# Designing a nanobody against a Pantoea DUF4222 protein

An arginine is charged at its tip and greasy along its stem, so a surface rich in arginines asks a binder for polar partners and nonpolar packing in the same small space. That is the problem at this site on a DUF4222 domain-containing protein from Pantoea, where arginines lie among aromatic and aliphatic side chains on strands and loops. Every structure and binding outcome here comes from a predictive model, not from an experiment.

The target sequence: MITVTECQFLDNGERRIYTLTDSSTVVECPRFPGRTRFRFYDSRNRAIYDRSSCTAMKKGVEQFKKMRGIRS

The starting nanobody: QVQLVESGGGLVRTGGSLRLSCAASGSIVYLDEVKWYRQAPGLQREWIATILGGGYTKYASSVEGRFTGSRENEETVYLYLNNLEPEDTAVYYCEVFIPRYAETYWGQGTQVTVSS

Folding the sequences together gives this model.
Amino acid sequence: MITVTECQFLDNGERRIYTLTDSSTVVECPRFPGRTRFRFYDSRNRAIYDRSSCTAMKKGVEQFKKMRGIRS
Amino acid sequence: QVQLVESGGGLVRTGGSLRLSCAASGSIVYLDEVKWYRQAPGLQREWIATILGGGYTKYASSVEGRFTGSRENEETVYLYLNNLEPEDTAVYYCEVFIPRYAETYWGQGTQVTVSS
């Protein structure tokens, strides 16, 4: 199960970096439109577009946000 | 570490066109979030474009319709400058955000000079 191990808030929360258990990252920019709000990167900072991988990573981030009370 | 190189600047006449490039070198770096800025003499650095790997682009109103960003591959991004005016004279910079390091990196800049 892929989960968040570290979260960094930049730009007063307008750029949020989630590091996952497999060393991948998710970047959330809440003010970016549509699909650009969440961007997904593998452990070598290569962007991930595969739908199933992105869904699993996003689920991990959403569960972390819920546990920590982090607003969308 | 991460090294960025802008290139493609030069001297052109009003109405001319140039293609700028922003390329990563050195370490293995995949470009996704790339922004372009420019700085004219005596002015503050001005954001002009954002280019994301998923096809999203956004431009400052001063250049929208004349400048177009595109991605050649995961290591190189272009900015096409069309219908150039003397007011576009500036040093152009690319900025790259690297998620793993939670940091941004800048290139050295490339000079664009537009003559009347």

Residues are numbered sequentially along each chain, without an antibody numbering scheme. At the start, the binder's CDR1 loop offers Asp32 and Glu33 to the target's Arg39, with Glu33 also reaching target Arg15. CDR2 lies against the target's Phe32, Pro33 and Thr36, while CDR3 covers its Ile17 and Val27. Each round applies a pair of script-chosen changes to the running best.

Round 1. F97H and A102M, both in CDR3, are predicted to weaken binding greatly. The binder's Phe97 rests on the target's Arg15, Ile17 and Val27, and Ala102 grazes the strands nearby. The variant has no reliable pose to inspect. Histidine may be too polar for this patch, though the longer methionine could also be responsible.

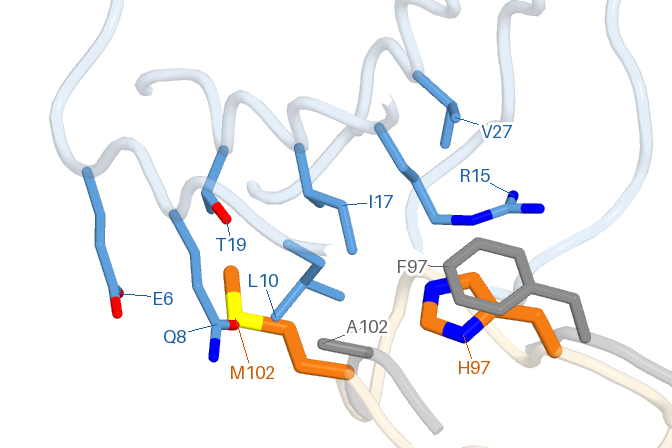
F97H and A102M near target Gln8, Arg15, Ile17 and Val27, with old side chains gray, new ones orange and target residues blue. Throughout, dashed lines are the polar contacts of just the one model drawn; the text goes by what most predictions agree on, which may be fewer bonds.

Round 2. With Y30S in CDR1 and G53N in CDR2, the design is superior by the score. Tyr30 leans on the target's Asn45 and Arg46, whereas the small serine sits against target Tyr41 and hydrogen-bonds to the Asn45 backbone. Asn53 adds hydrogen bonds to target Tyr41 and Tyr49, where glycine offered almost nothing. These bonds plausibly outweigh losses elsewhere, including the salt bridge from binder Glu33 to target Arg39. Both changes are kept.

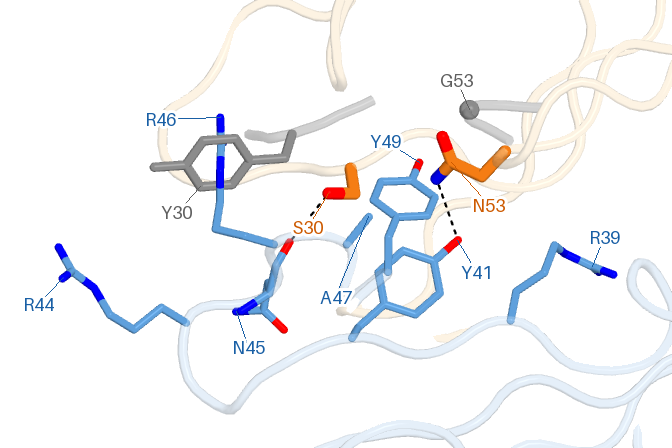
Y30S and G53N with target Tyr41, Asn45, Arg46 and Tyr49.

Round 3. I28P in CDR1 and G54T in CDR2 give what is expected to be a stronger binder. Proline, like the isoleucine before it, only brushes the target's Arg46 loop. Threonine turns a nearly idle position into one that hydrogen-bonds to target Thr36 and packs against both Thr36 and Arg39. The binder's Glu33 also gains a salt bridge to target Arg31, and its Thr50 meets target Phe32. The contacts point toward threonine, although proline may help by stiffening its loop. This becomes the running best.

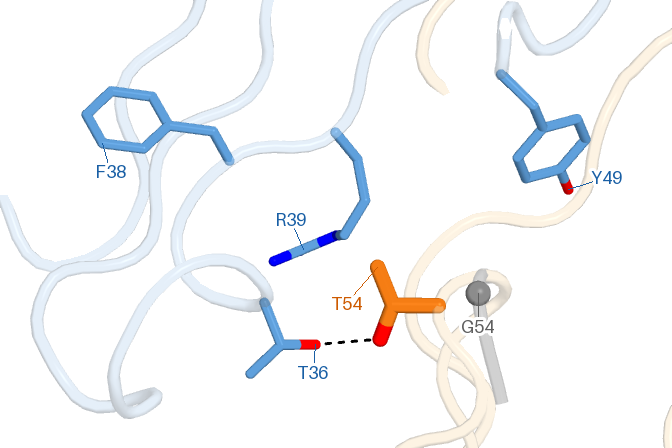
G54T beside target Thr36, Phe38, Arg39 and Tyr49.

Round 4. S30R in CDR1 and T104R in CDR3 leave the design far inferior by the score, and the model cannot place it with confidence. Ser30 fits against the target's Tyr41 and Asn45, while Thr104 lies at the fringe of target Arg15. Two long cations probably suit an already positive surface poorly.

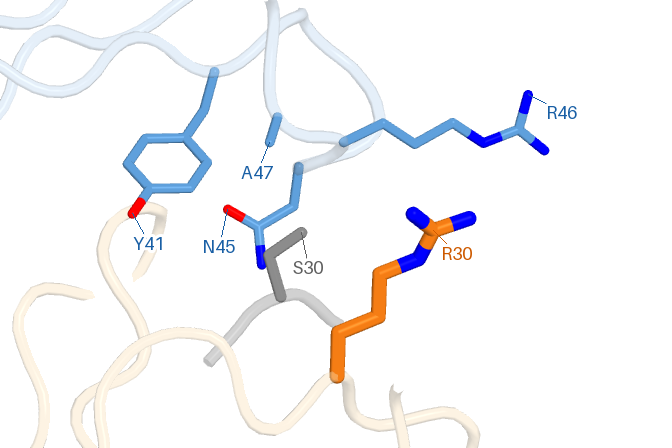
S30R among target Tyr41, Asn45, Arg46 and Ala47.

Round 5. Next come V29A in CDR1 and L52D in CDR2, and a much weaker binder is expected. No dependable pose emerges. Val29 bonds to target Arg46 through its backbone, which alanine retains, but Leu52 uses its side chain to pack on target Phe32, Thr36 and Arg39. Burying a carboxylate there may cost more than the nearby arginine can repay.

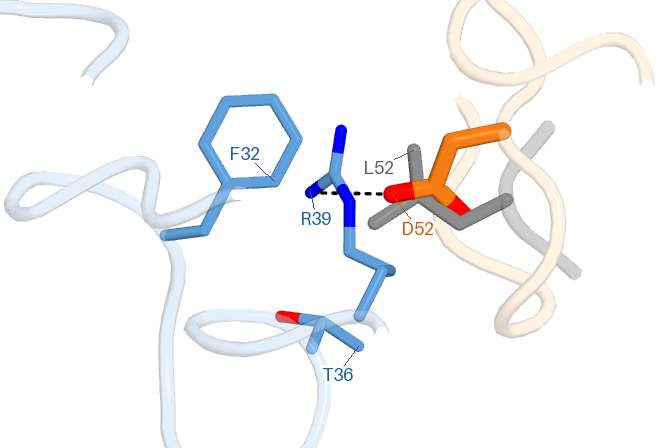
L52D facing target Phe32, Thr36 and Arg39.

Round 6. E33Q in CDR1 and T54S in CDR2 are predicted to weaken binding sharply. Glutamine still touches target Phe32, but trades salt bridges to target Arg15 and Arg31 for a hydrogen bond to Arg15. Serine, lacking threonine's methyl group, loses the hydrogen bond and packing at target Thr36. Each change looks conservative, yet each removes a specific interaction.

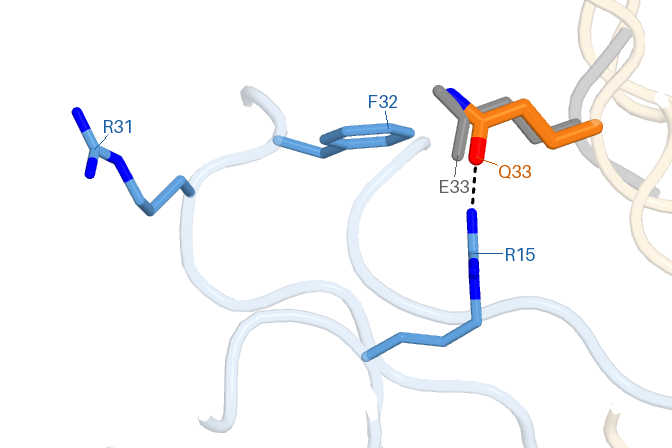
E33Q with target Arg15, Arg31 and Phe32.

Round 7. Larger rings arrive with L31Y in CDR1 and Y56W in CDR2, and the result is far inferior by the score. Position 31 stays marginal to target Tyr41, and tryptophan covers the same target Phe32, Pro33 and Thr36 as tyrosine. Binder Glu33 loses its bridge to target Arg31, but the contacts otherwise do little to explain so large a drop.

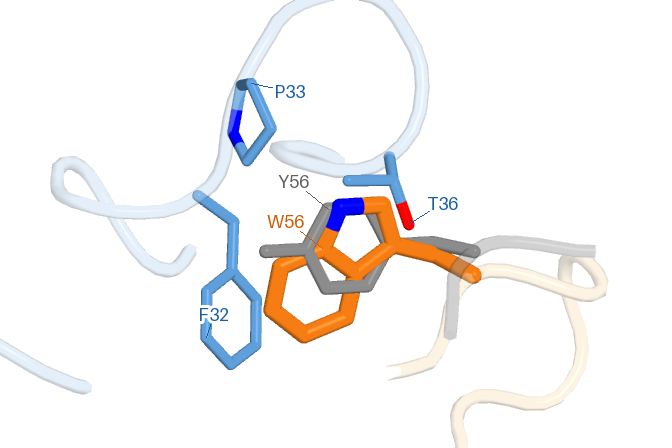
Y56W against target Phe32, Pro33 and Thr36.

Round 8. T50S and T54S each remove a methyl group from CDR2, and the variant is expected to be a far weaker binder. Ser50 lets go of target Phe32, and Ser54 again scarcely reaches target Thr36. The binder's Tyr56 also slips off Phe32, and its Glu33 off target Arg31. Two poor results with T54S suggest that this methyl matters, though the change never appears alone.

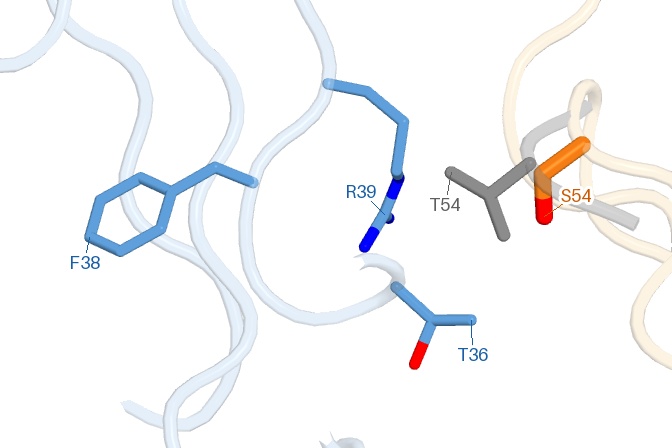
T54S near target Thr36, Phe38 and Arg39.

Round 9. For V29W in CDR1 with F97E in CDR3, binding is predicted to weaken a great deal. Tryptophan settles on target Asn45 in place of valine's backbone bond to Arg46. Glu97 forms a salt bridge with target Arg15, but gives up the ring's packing on target Leu10, Ile17 and Val27 and approaches the like charge of target Asp11. A salt bridge seems a poor exchange for that nonpolar cover.

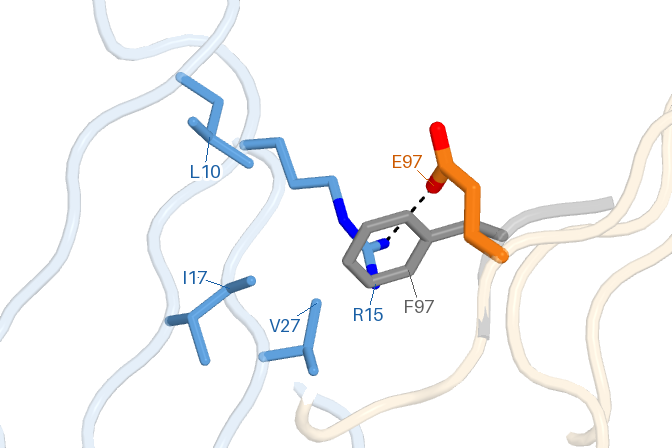
F97E with target Leu10, Arg15, Ile17 and Val27.

Round 10. The CDR2 neighbors L52Y and N53M make a design that is much inferior by the score. Tyrosine keeps only Phe32 of the leucine's target partners, losing Thr36 and Arg39. Methionine lies against target Arg39 and Tyr41, but the hydrogen bonds from position 53 to Tyr41 and Tyr49 disappear. Shape at one position and polarity at the other may both matter.

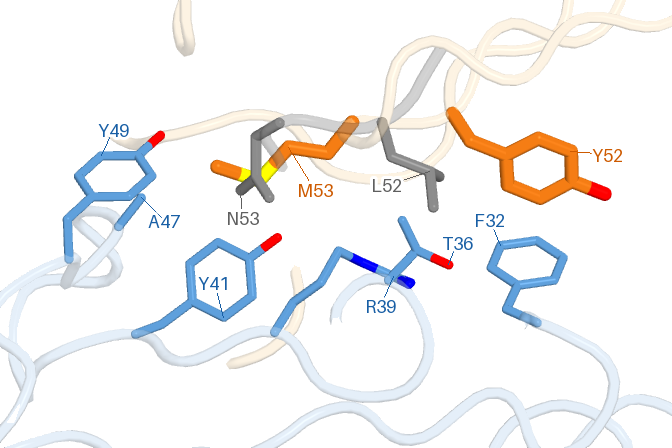
L52Y and N53M among target Phe32, Thr36, Arg39, Tyr41 and Tyr49.

Round 11. Pairing E33W in CDR1 with Y56Q in CDR2 is predicted to weaken binding severely. Tryptophan touches target Phe32 but cannot replace the salt bridges to target Arg15 and Arg31. Glutamine holds on to target Thr36 while leaving Phe32 and Pro33. The binder's Thr50, Leu52 and Thr54 lose contacts too, suggesting that CDR2 loosens as a unit.

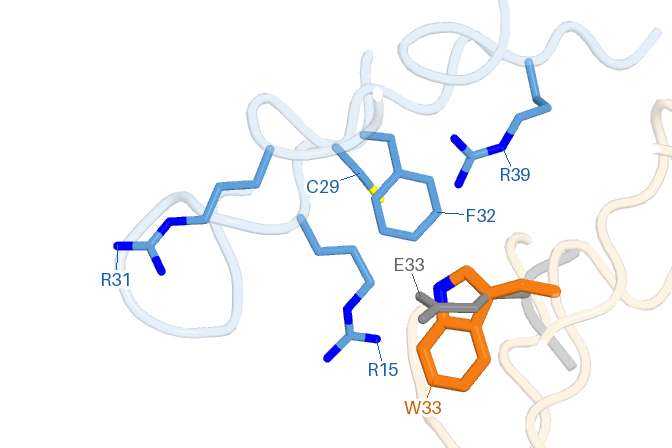
E33W beside target Arg15, Arg31, Phe32 and Arg39.

Round 12. A far weaker binder is expected from Y56I in CDR2 and R100N in CDR3. Asparagine packs on target Asn45 just as arginine does. Isoleucine, like glutamine before it, reaches target Thr36 but neither Phe32 nor Pro33, and binder Glu33 again parts from target Arg31. Hydrophobicity alone does not appear to substitute for the tyrosine ring.

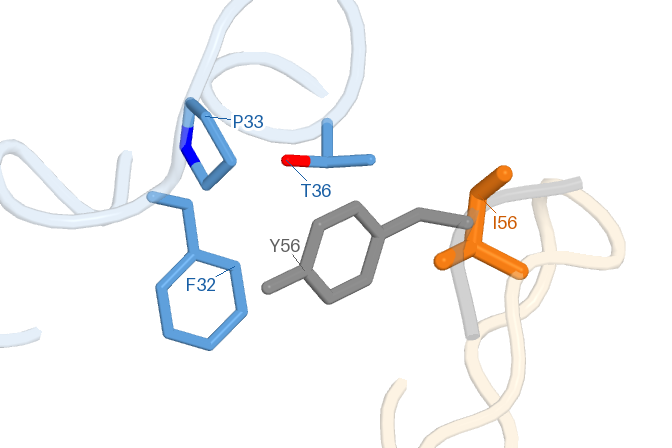
Y56I with target Phe32, Pro33 and Thr36.

Round 13. V29D in CDR1 and A102L in CDR3 are predicted to strengthen binding. Leucine packs on target Gln8 and Ile17, which alanine hardly reached. Aspartate rests on target Asn45 and forms no salt bridge, though its charge may suit the positive surroundings. Binder Ser30 gains packing on target Arg46 and Ala47, but it did so in round 9 too, so that shift alone is not enough. Although binder Glu74 loses its salt bridge to target Arg46, the pair is carried forward.

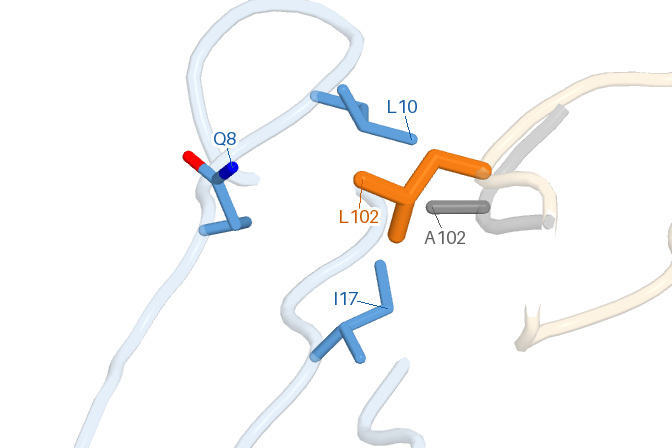
A102L next to target Gln8, Leu10 and Ile17.

Round 14. D29G in CDR1 and P99L in CDR3 prove inferior by the score. Glycine all but loses target Asn45, and the neighboring Ser30 comes away from target Arg46 and Ala47. Leu99 keeps proline's contact with target Tyr41, exchanging Val27 for Thr25 and Asn45. Both changes add backbone freedom, which may make the loops costlier to order.

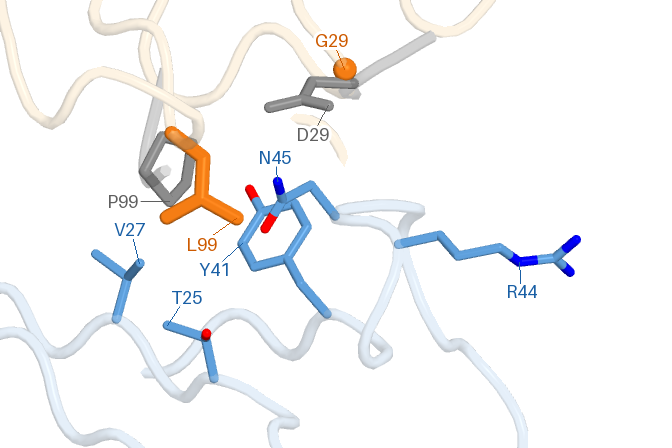
D29G and P99L near target Thr25, Val27, Tyr41 and Asn45.

Round 15. When D29G is combined with F97E, the design is expected to be a much weaker binder. Glycine only skims the target's Asn45 loop. Glu97 again pairs with target Arg15 while abandoning Leu10, Ile17 and Val27, and binder Glu33 loses its own bridge to that arginine. The drop is larger than with the same glycine in round 14, which casts suspicion on the glutamate.

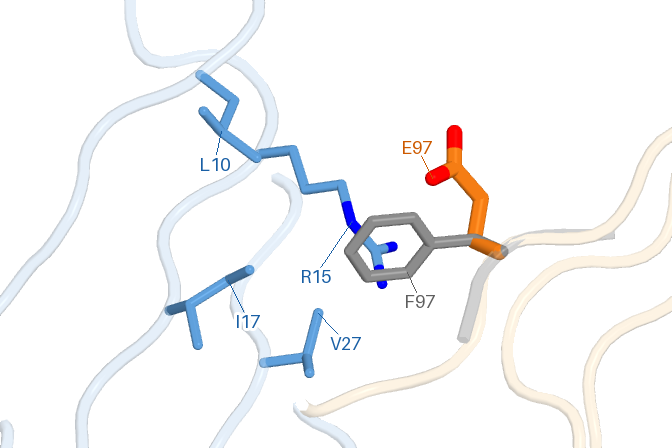
F97E facing target Leu10, Arg15, Ile17 and Val27.

Round 16. Y56E in CDR2 and F97Y in CDR3 are predicted to weaken binding drastically, with no trustworthy pose. Glutamate removes the ring that covers target Phe32 and Pro33, and tyrosine brings a hydroxyl to the patch around target Ile17 and Val27. Either could be the cause.

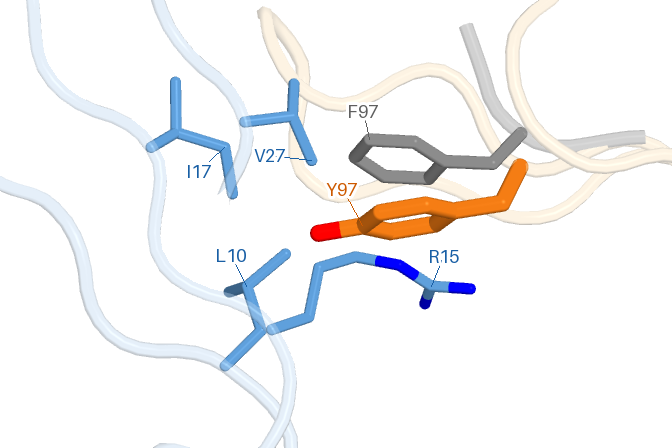
F97Y laid onto the earlier design's pose, with target Leu10, Arg15, Ile17 and Val27.

Round 17. Two aromatics, D29Y in CDR1 and N53F in CDR2, yield a design far inferior by the score. Tyr29 adds target Arg44 to the Asn45 contact, while binder Ser30 loses its packing on target Arg46 and Ala47. Phe53 spreads across target Arg39, Tyr41, Ala47 and Tyr49 but cannot make asparagine's hydrogen bond to Tyr41. As with methionine, wider packing does not seem to compensate.

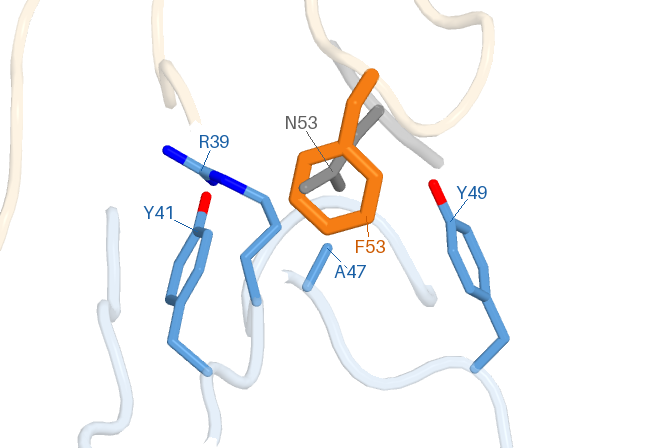
N53F among target Arg39, Tyr41, Ala47 and Tyr49.

Round 18. With L31E and D32N in CDR1, a far weaker binder is expected, and its placement is uncertain. Asp32 makes a salt bridge to target Arg39 and a hydrogen bond to target Tyr41, and asparagine lacks the charge for the former. Leu31 has little contact with the target, so glutamate there might instead disturb the binder's own loop.

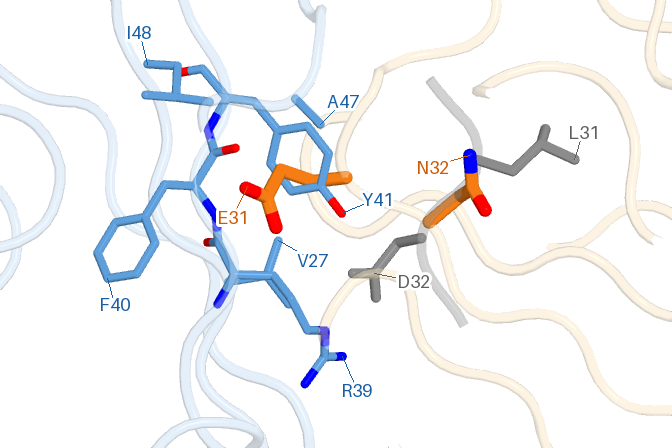
L31E and D32N laid onto the earlier design's pose, near target Val27, Arg39 and Tyr41.

Round 19. S30G in CDR1 and T50I in CDR2 are predicted to weaken binding greatly, and the model finds no convincing pose. Glycine removes the hydroxyl that bonds to the backbone of target Ala47. Isoleucine puts a bulkier, wholly nonpolar group where threonine meets target Phe32. Their effects cannot be separated.

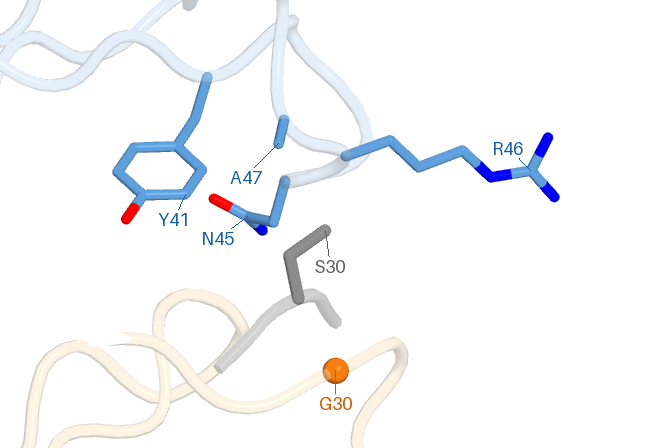
S30G with target Tyr41, Asn45, Arg46 and Ala47.

The best design overall is the one from round 13, carrying I28P, V29D, Y30S, G53N, G54T and A102L. It is far superior to the start by the score, and its interface is predicted with confidence.

Its sequence: QVQLVESGGGLVRTGGSLRLSCAASGSPDSLDEVKWYRQAPGLQREWIATILNTGYTKYASSVEGRFTGSRENEETVYLYLNNLEPEDTAVYYCEVFIPRYLETYWGQGTQVTVSS

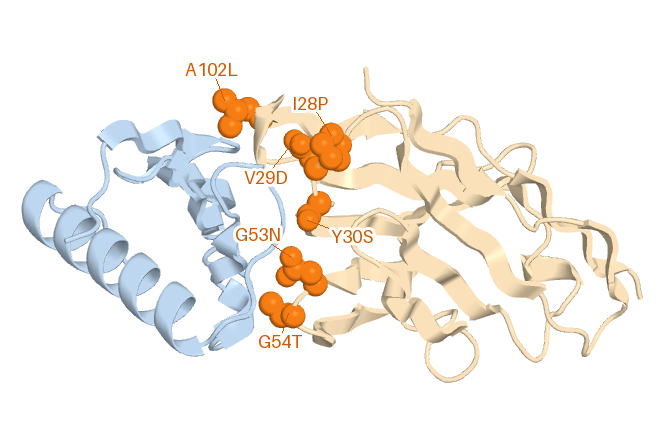
The final complex, with the target pale blue, the binder pale orange and side chains that differ from the start as orange spheres.

So what does this target want? Since the changes come in pairs, the preferences at single positions are inferences. The predictions favor acids at binder positions 32 and 33, facing target Arg39 and the Arg15 and Arg31 pair, with framework Glu75 meeting target Arg46. They favor compact hydrogen-bonding side chains at binder positions 30, 53 and 54: serine against the backbone of the target's Asn45 loop, asparagine at its Tyr41 and threonine at its Thr36. The binder's Pro28 and Asp29 accompany these at the loop's edge.

Two patches call for close packing. The binder's Thr50, Leu52 and Tyr56 gather around target Phe32, while its Phe97, Pro99 and Leu102 cover the strands bearing target Leu10, Ile17 and Val27. The predictions disfavor adding arginines, neutralizing the paired acids, putting charge into either patch, trimming the threonines and swapping small hydrogen-bonding residues for bulk.